# An antibody Fv interface with a bacterial VRR-NUC domain-containing protein

Target, a bacterial VRR-NUC domain-containing protein: MTPEGKVKKQVKKILDDIGAYHFSPMTAGFGRSGVPDIIACVKGKFIGIECKAGKNEPTLLQKHNMKLINQSGGLSIVVNESNIEALLTLVKEI

Starting Fv, numbered sequentially along each chain: VH: EVQLQQSGPELVKPGASVKMSCKASGYDFTYDLMNWVKQSHGKSLEWIGRIIVTVGGTFYNQKFKGKATLTVDKSSRTAHMELRSLTSADSALYFCVRAGLQGLQVMDYWGQGTTVTVSS VL: DILLTQSPAILSVSPGERVSFSCRASQSVRNFLHWYQQRTNGSPRLVIKYADTLESGIPSRFSGSGSGTDFTLSINSVESEDIADYYCQQDYGGIVTFGGGTKLEIK

Structure prediction before any mutation:
Amino acid sequence: MTPEGKVKKQVKKILDDIGAYHFSPMTAGFGRSGVPDIIACVKGKFIGIECKAGKNEPTLLQKHNMKLINQSGGLSIVVNESNIEALLTLVKEI
Amino acid sequence: EVQLQQSGPELVKPGASVKMSCKASGYDFTYDLMNWVKQSHGKSLEWIGRIIVTVGGTFYNQKFKGKATLTVDKSSRTAHMELRSLTSADSALYFCVRAGLQGLQVMDYWGQGTTVTVSS
Amino acid sequence: DILLTQSPAILSVSPGERVSFSCRASQSVRNFLHWYQQRTNGSPRLVIKYADTLESGIPSRFSGSGSGTDFTLSINSVESEDIADYYCQQDYGGIVTFGGGTKLEIK
């Protein structure tokens, strides 16, 4: 399993443990580009979660989508190995 | 341009509390993950904890639980740290340090620091 | 907590010399190791992130290497403005710790 895949697995476990509805968008070339790796509904809140391994940064398109999510009243977070606890805190405190 | 402006020096007596501030400008404070760091006279750095601005959620270094309280006021773009039951061991320089929720969580910008001096 | 041990405590070099700073972690932090410069009376400033990535605005004479438990910050030709304390910091798993620092002096 890739390092990024391990991060995604940890994120999905956190979401499952709190009973959040979530899915991984798959566009097959027809949908919006640069969407977050995981979309979740947590206590009625739309959350975009971008999973990265190590020093990998979100692309400009991914940053643009996170901005659009925020402008619509949703939340977004970039998660790597250093901030899993930040995701846990965020979803608990919504 | 990013700025973190911290409140001025504090001279306080043992047993008192102090509350210091860190005002942010030049970036979107709402999606900040604000850290606090203590620097002692021996120049050692200790991480105190962090606060997620958008929800007010905190995570503390175990050593500082009960000593430090982190809060945020989104409307004034200001993070606060309160230290309670001060002793001479709390005399130090205290920094607020930015790390964003929407980028990699590297502490990439430090405030100028607030000096706390606890004297008997 | 992950202990970071920096050595030596003081490096004394002549201008133009190459200098290397050592940071050793008590367990693997993979590449979640960052380096900070702190000049006298200044705030720490990020120099290297993720072991080897130069922060924007930092001179190219600075470089970083290592992974796991052993990390090195290098300055390939020391200048007087590089006189400072240097700290390593890790954030693997979310808990943050710092090394004890290494002071760079010019002979």

All structures and binding effects described here were predicted by a model, and experiments might show otherwise.

## CDR-H2 and the surrounding loops

The first mutant carried VH T54V, at a threonine that grazed target L75 and L90. It was a better predicted binder and became the template. Valine rested against L75, probably because replacing a hydroxyl with a methyl suited this nonpolar patch.

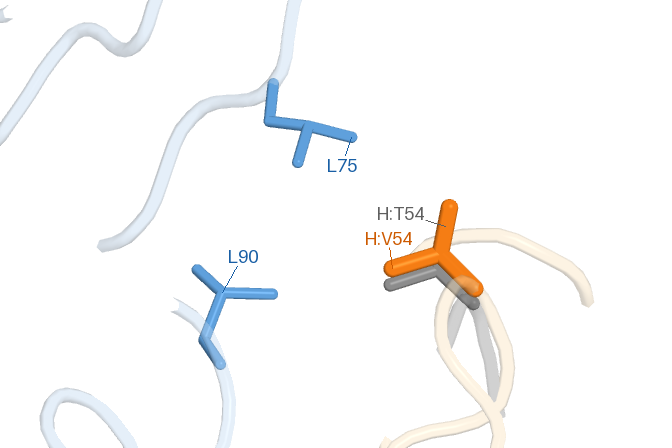
VH T54V near target L75 and L90, with the old side chain gray, the new one orange and target residues blue. Throughout, dashed lines are the polar contacts of just the one model drawn; only those that persist from model to model count as bonds in the text.

VH G57S/L101Y was combined with VL D52F/D91S. VH G57 lay at the edge of target T89 and E93, while VH L101 leaned on I77 and hydrogen-bonded to V78 through the backbone. VL D52 formed a salt bridge with target K55, and VL D91 brushed S82. The predicted effect was strongly negative. No reliable binding mode emerged, and no single change could be blamed.

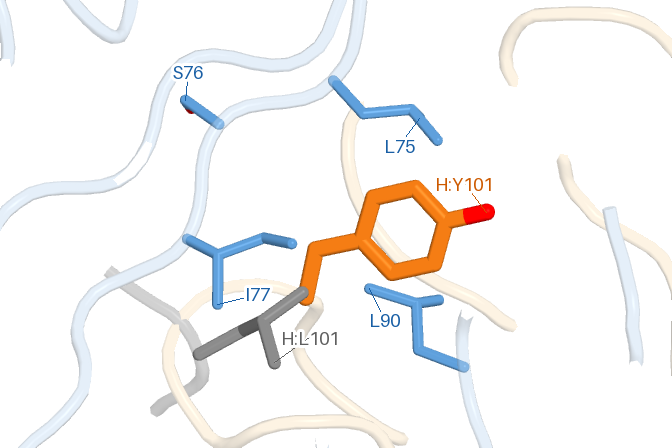
VH L101Y with target L75, S76, I77 and L90.

VH I52T with VL G94L altered an isoleucine seated on target A86, T89 and L90 and a glycine sharing a backbone hydrogen bond with target S82. This mutant was a far poorer predicted binder, with an uncertain placement. Threonine may have covered the helix less well, or leucine may have crowded the backbone contact.

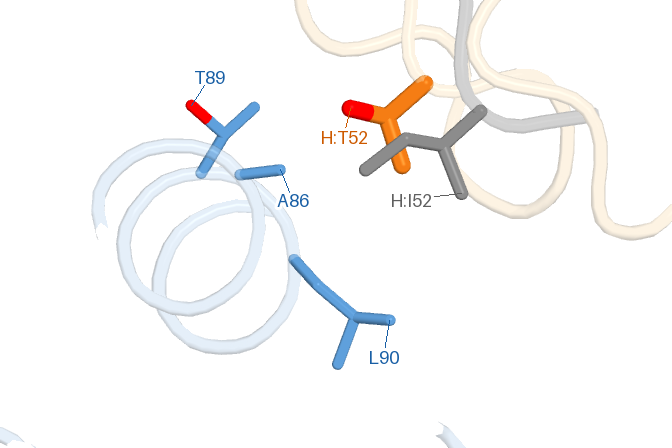
VH I52T with target A86, T89 and L90.

Next came VH T58D/F59G with VL D52S/G93N. VH T58 skimmed target T89, VH F59 lay against E85, VL D52 paired with K55, and VL G93 lightly touched E81, S82 and E85. The combination was expected to reduce affinity. Neither new VH residue held a steady contact, VL S52 offered K55 only a hydrogen bond, and VL N93 remained peripheral. Losing the aromatic surface and the salt bridge plausibly contributed.

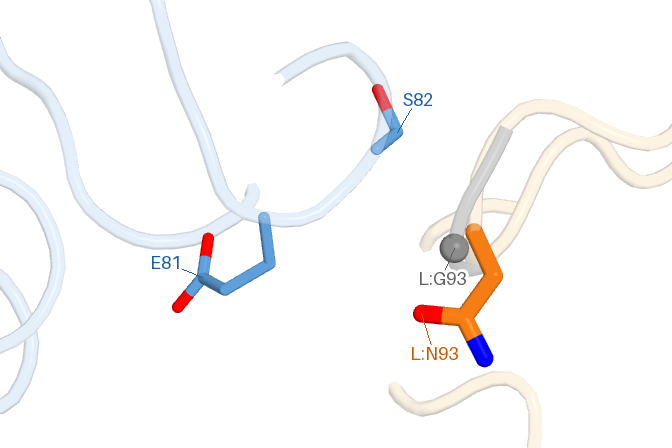
VL G93N beside target E81 and S82.

## CDR-H3 and its neighbors

VH L101V/Q105K changed the leucine on target I77 and a glutamine that hydrogen-bonded to target N83 and the V78 backbone. A large loss of affinity was predicted. The complex could not be modelled with confidence, leaving open whether the shorter valine or the added charge was responsible.

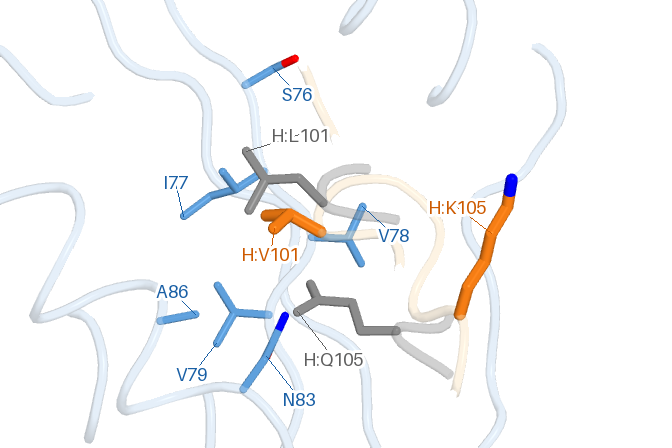
VH L101V/Q105K with target S76, I77, V78, V79, N83 and A86.

In VH L101V/Q102S, the same leucine was replaced along with a glutamine hydrogen-bonded to target S76. The predicted effect was again sharply negative, and the binding geometry was unresolved. The shared valine was a suspect, though serine might also have been too short to reach S76.

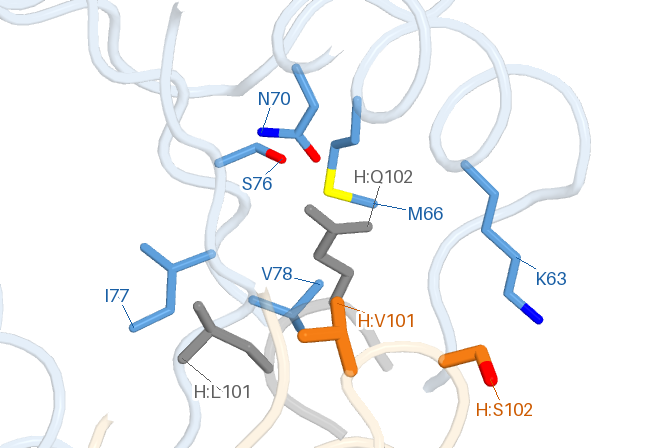
VH L101V/Q102S overlaid on the template's pose, with target K63, M66, N70, S76, I77 and V78.

VH I52E with VL G93F changed the isoleucine on target A86, T89 and L90 and the glycine beside target E81, S82 and E85. The pair was expected to reduce affinity greatly, and no dependable arrangement was found. Glutamate, like threonine earlier, may have been too polar for this patch, although the bulky phenylalanine could also have interfered.

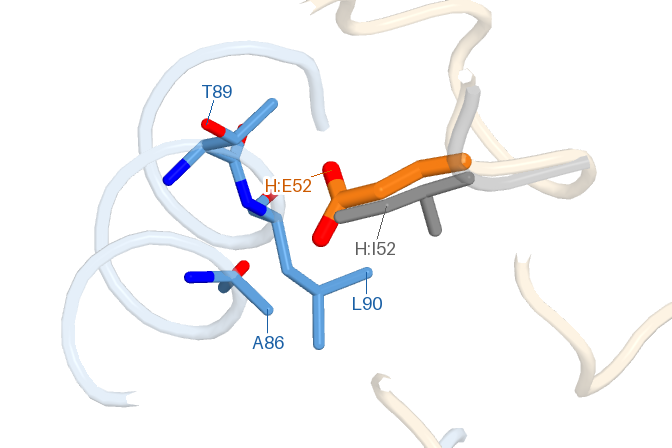
VH I52E overlaid on the template's pose, with target A86, T89 and L90.

VH Y31W/L101K was tested with VL F32W/G94S. VH Y31 contacted target N70 and VH L101 contacted I77; VL F32 covered target G54, N80, E81 and S82, and VL G94 bonded to the S82 backbone. The result was a much poorer predicted binder that lacked a well-defined orientation. A charge against I77 or oversized rings were possible causes, but neither was isolated.

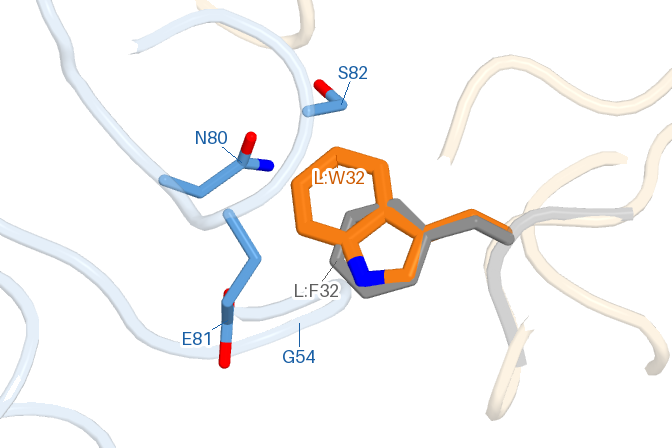
VL F32W overlaid on the template's pose, with target G54, N80, E81 and S82.

VH Q102N shortened the side chain that hydrogen-bonded to target S76. Predicted affinity was essentially unchanged, and the template was retained. Asparagine preserved the bond, suggesting that either amide could serve.

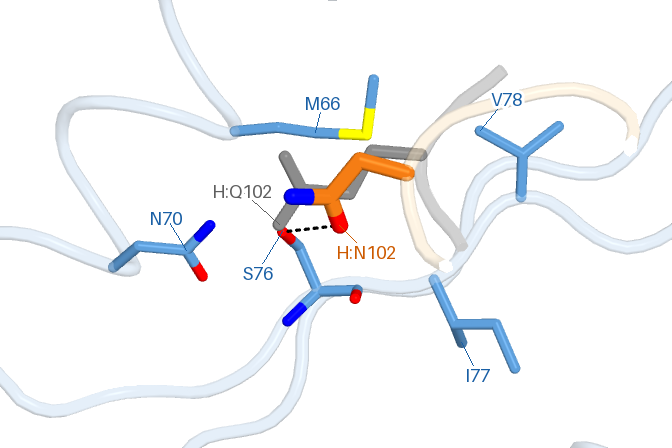
VH Q102N with target M66, N70, S76, I77 and V78.

VH Q105P was combined with VL N31D/T53D/D91N. VH Q105 bonded to target V78 and N83, whereas the VL residues made only glancing contacts: N31 with target G54 and K55, T53 with K55, and D91 with S82. These changes were expected to enhance affinity greatly, and the mutant became the template. Proline gave up the hydrogen bonds but nestled against target N80 and N83, and VH Q102 settled against S76. The new VL residues stayed marginal. Proline may have stiffened the loop, and the aspartates may have complemented target K55, but the credit could not be divided.

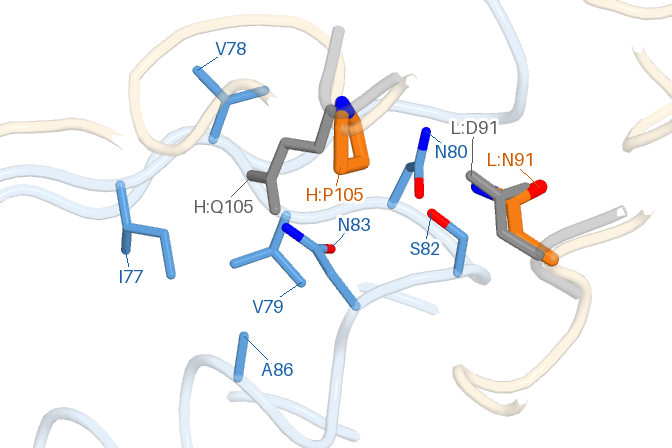
VH Q105P and VL D91N with target I77, V78, V79, N80, S82, N83 and A86.

VH L101Y was then tested alone, replacing the leucine that met target I77 and the V78 backbone. Its predicted effect was strongly negative. Tyrosine kept both interactions and also reached S76, while VH Q102 lost its close fit there. The contacts did not fully explain so large a loss, but together with the valine and lysine mutants, it suggested a site fitted to leucine's size and shape.

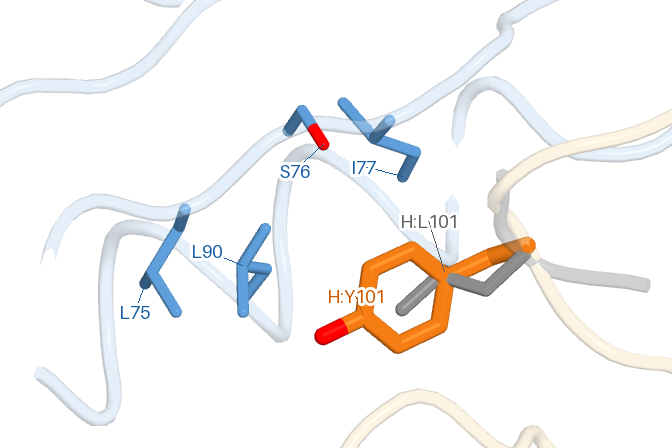
VH L101Y with target L75, S76, I77 and L90.

## CDR-H2 and the rim of the interface

VH R50S/V55L was paired with VL K49N/G93A. VH R50 formed a salt bridge with target E85 and touched A86, and VH V55 rested on L90 and E93. VL K49 grazed target E57, and VL G93 shared a backbone hydrogen bond with E81. The predicted effect was neutral, so the template stood. VH S50 and VL N49 made no lasting contact, and VL A93 lost the backbone bond. However, VH L55 extended to target L75 and I94, VH F59 reached A86 and T89, and VL D53 formed a salt bridge with K55. Gains and losses may have cancelled.

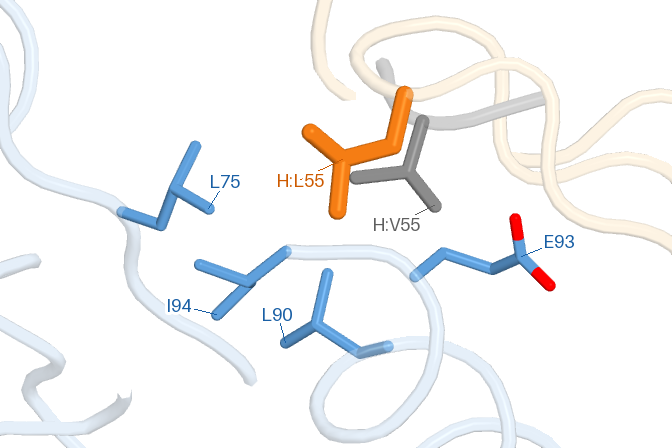
VH V55L with target L75, L90, E93 and I94.

VH G57D replaced the glycine lying just off target T89 and E93. It gave a far poorer predicted binder that could not be placed reliably. The loop may have needed glycine's small size or flexibility, consistent with the earlier serine-containing mutant, and repulsion from E93 may have added to the cost.

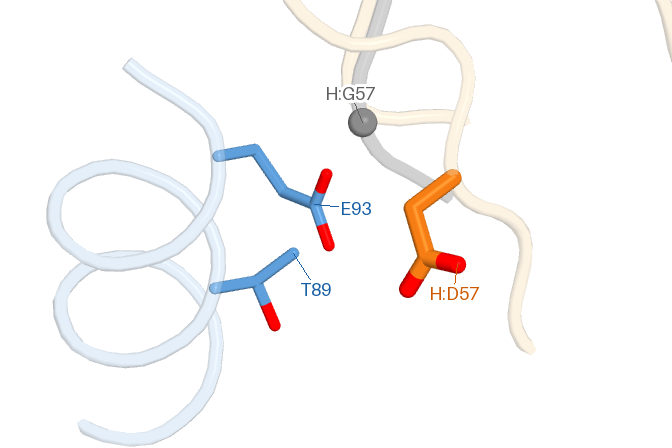
VH G57D near target T89 and E93.

VH Y31N with VL F32R removed the aromatic rings lying, respectively, against target N70 and across target G54, N80, E81 and S82. Predicted affinity fell steeply. Asparagine scarcely reached N70, and arginine kept G54 and hydrogen-bonded to S82 but no longer covered N80 or E81. Broad ring contacts appeared to be worth more than the new polar bond.

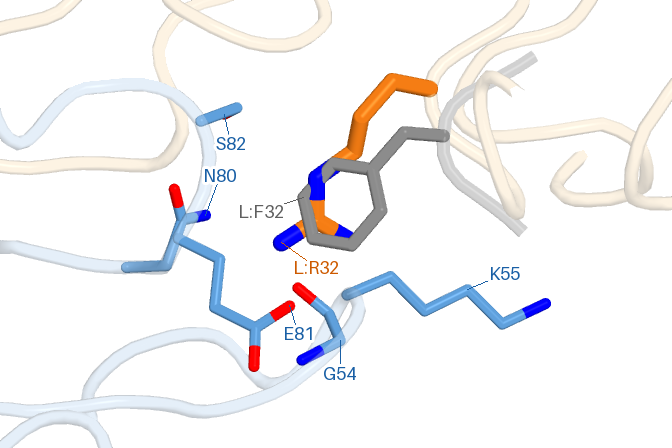
VL F32R with target G54, K55, N80, E81 and S82.

VH F59K/A99Q changed the phenylalanine on target E85 and an alanine with no stable target contact. The mutant was a better predicted binder and became the template. Lysine still lay against E85, where its charge may have helped, although no salt bridge was seen; VH Q99 made no steady contact. VH Y31 gained target L75, VH V55 gained I94, and VH Q102 bonded to the M66 backbone while fitting less closely against S76. An indirect effect on the loops was therefore also possible.

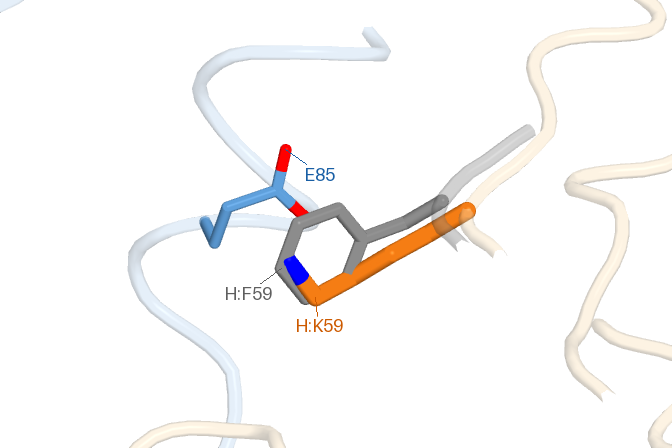
VH F59K beside target E85.

## The complete interface

The best design carried VH T54V/F59K/A99Q/Q105P and VL N31D/T53D/D91N. It was a far better predicted binder than the starting Fv, with a confidently modelled interface.

Final sequence: VH: EVQLQQSGPELVKPGASVKMSCKASGYDFTYDLMNWVKQSHGKSLEWIGRIIVVVGGTKYNQKFKGKATLTVDKSSRTAHMELRSLTSADSALYFCVRQGLQGLPVMDYWGQGTTVTVSS VL: DILLTQSPAILSVSPGERVSFSCRASQSVRDFLHWYQQRTNGSPRLVIKYADDLESGIPSRFSGSGSGTDFTLSINSVESEDIADYYCQQNYGGIVTFGGGTKLEIK

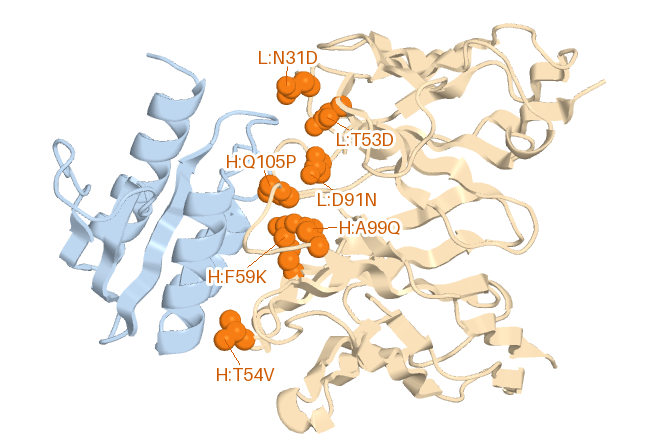
The final complex, with the target pale blue, the binder pale orange and side chains that differ from the start as orange spheres.

The predictions favored nonpolar side chains at VH 52, 54 and 55 over the target surface formed by L75, A86, T89, L90 and I94. In CDR-H3, they favored leucine at VH 101 against target I77, with its backbone bonded to V78, and an amide at VH 102 for S76. Proline at VH 105, against target N80 and N83, belonged to the most beneficial combination. The aromatic rings of VH Y31 and VL F32 appeared worth keeping, as did glycine at VH 57 and VL 94.

Opposite charges lined the rim: VH R50 and K59 faced target E85, and VL R30, K49 and D52 paired with target E81, E57 and K55, respectively. Some of these seemed replaceable when other contacts compensated, and VL D53 sat close to the like-charged target E57. The predictions argued most directly against tyrosine at VH 101 and aspartate at VH 57. Evidence from combined changes also discouraged valine or lysine at VH 101, polar residues at VH 52, and loss of the two aromatic rings.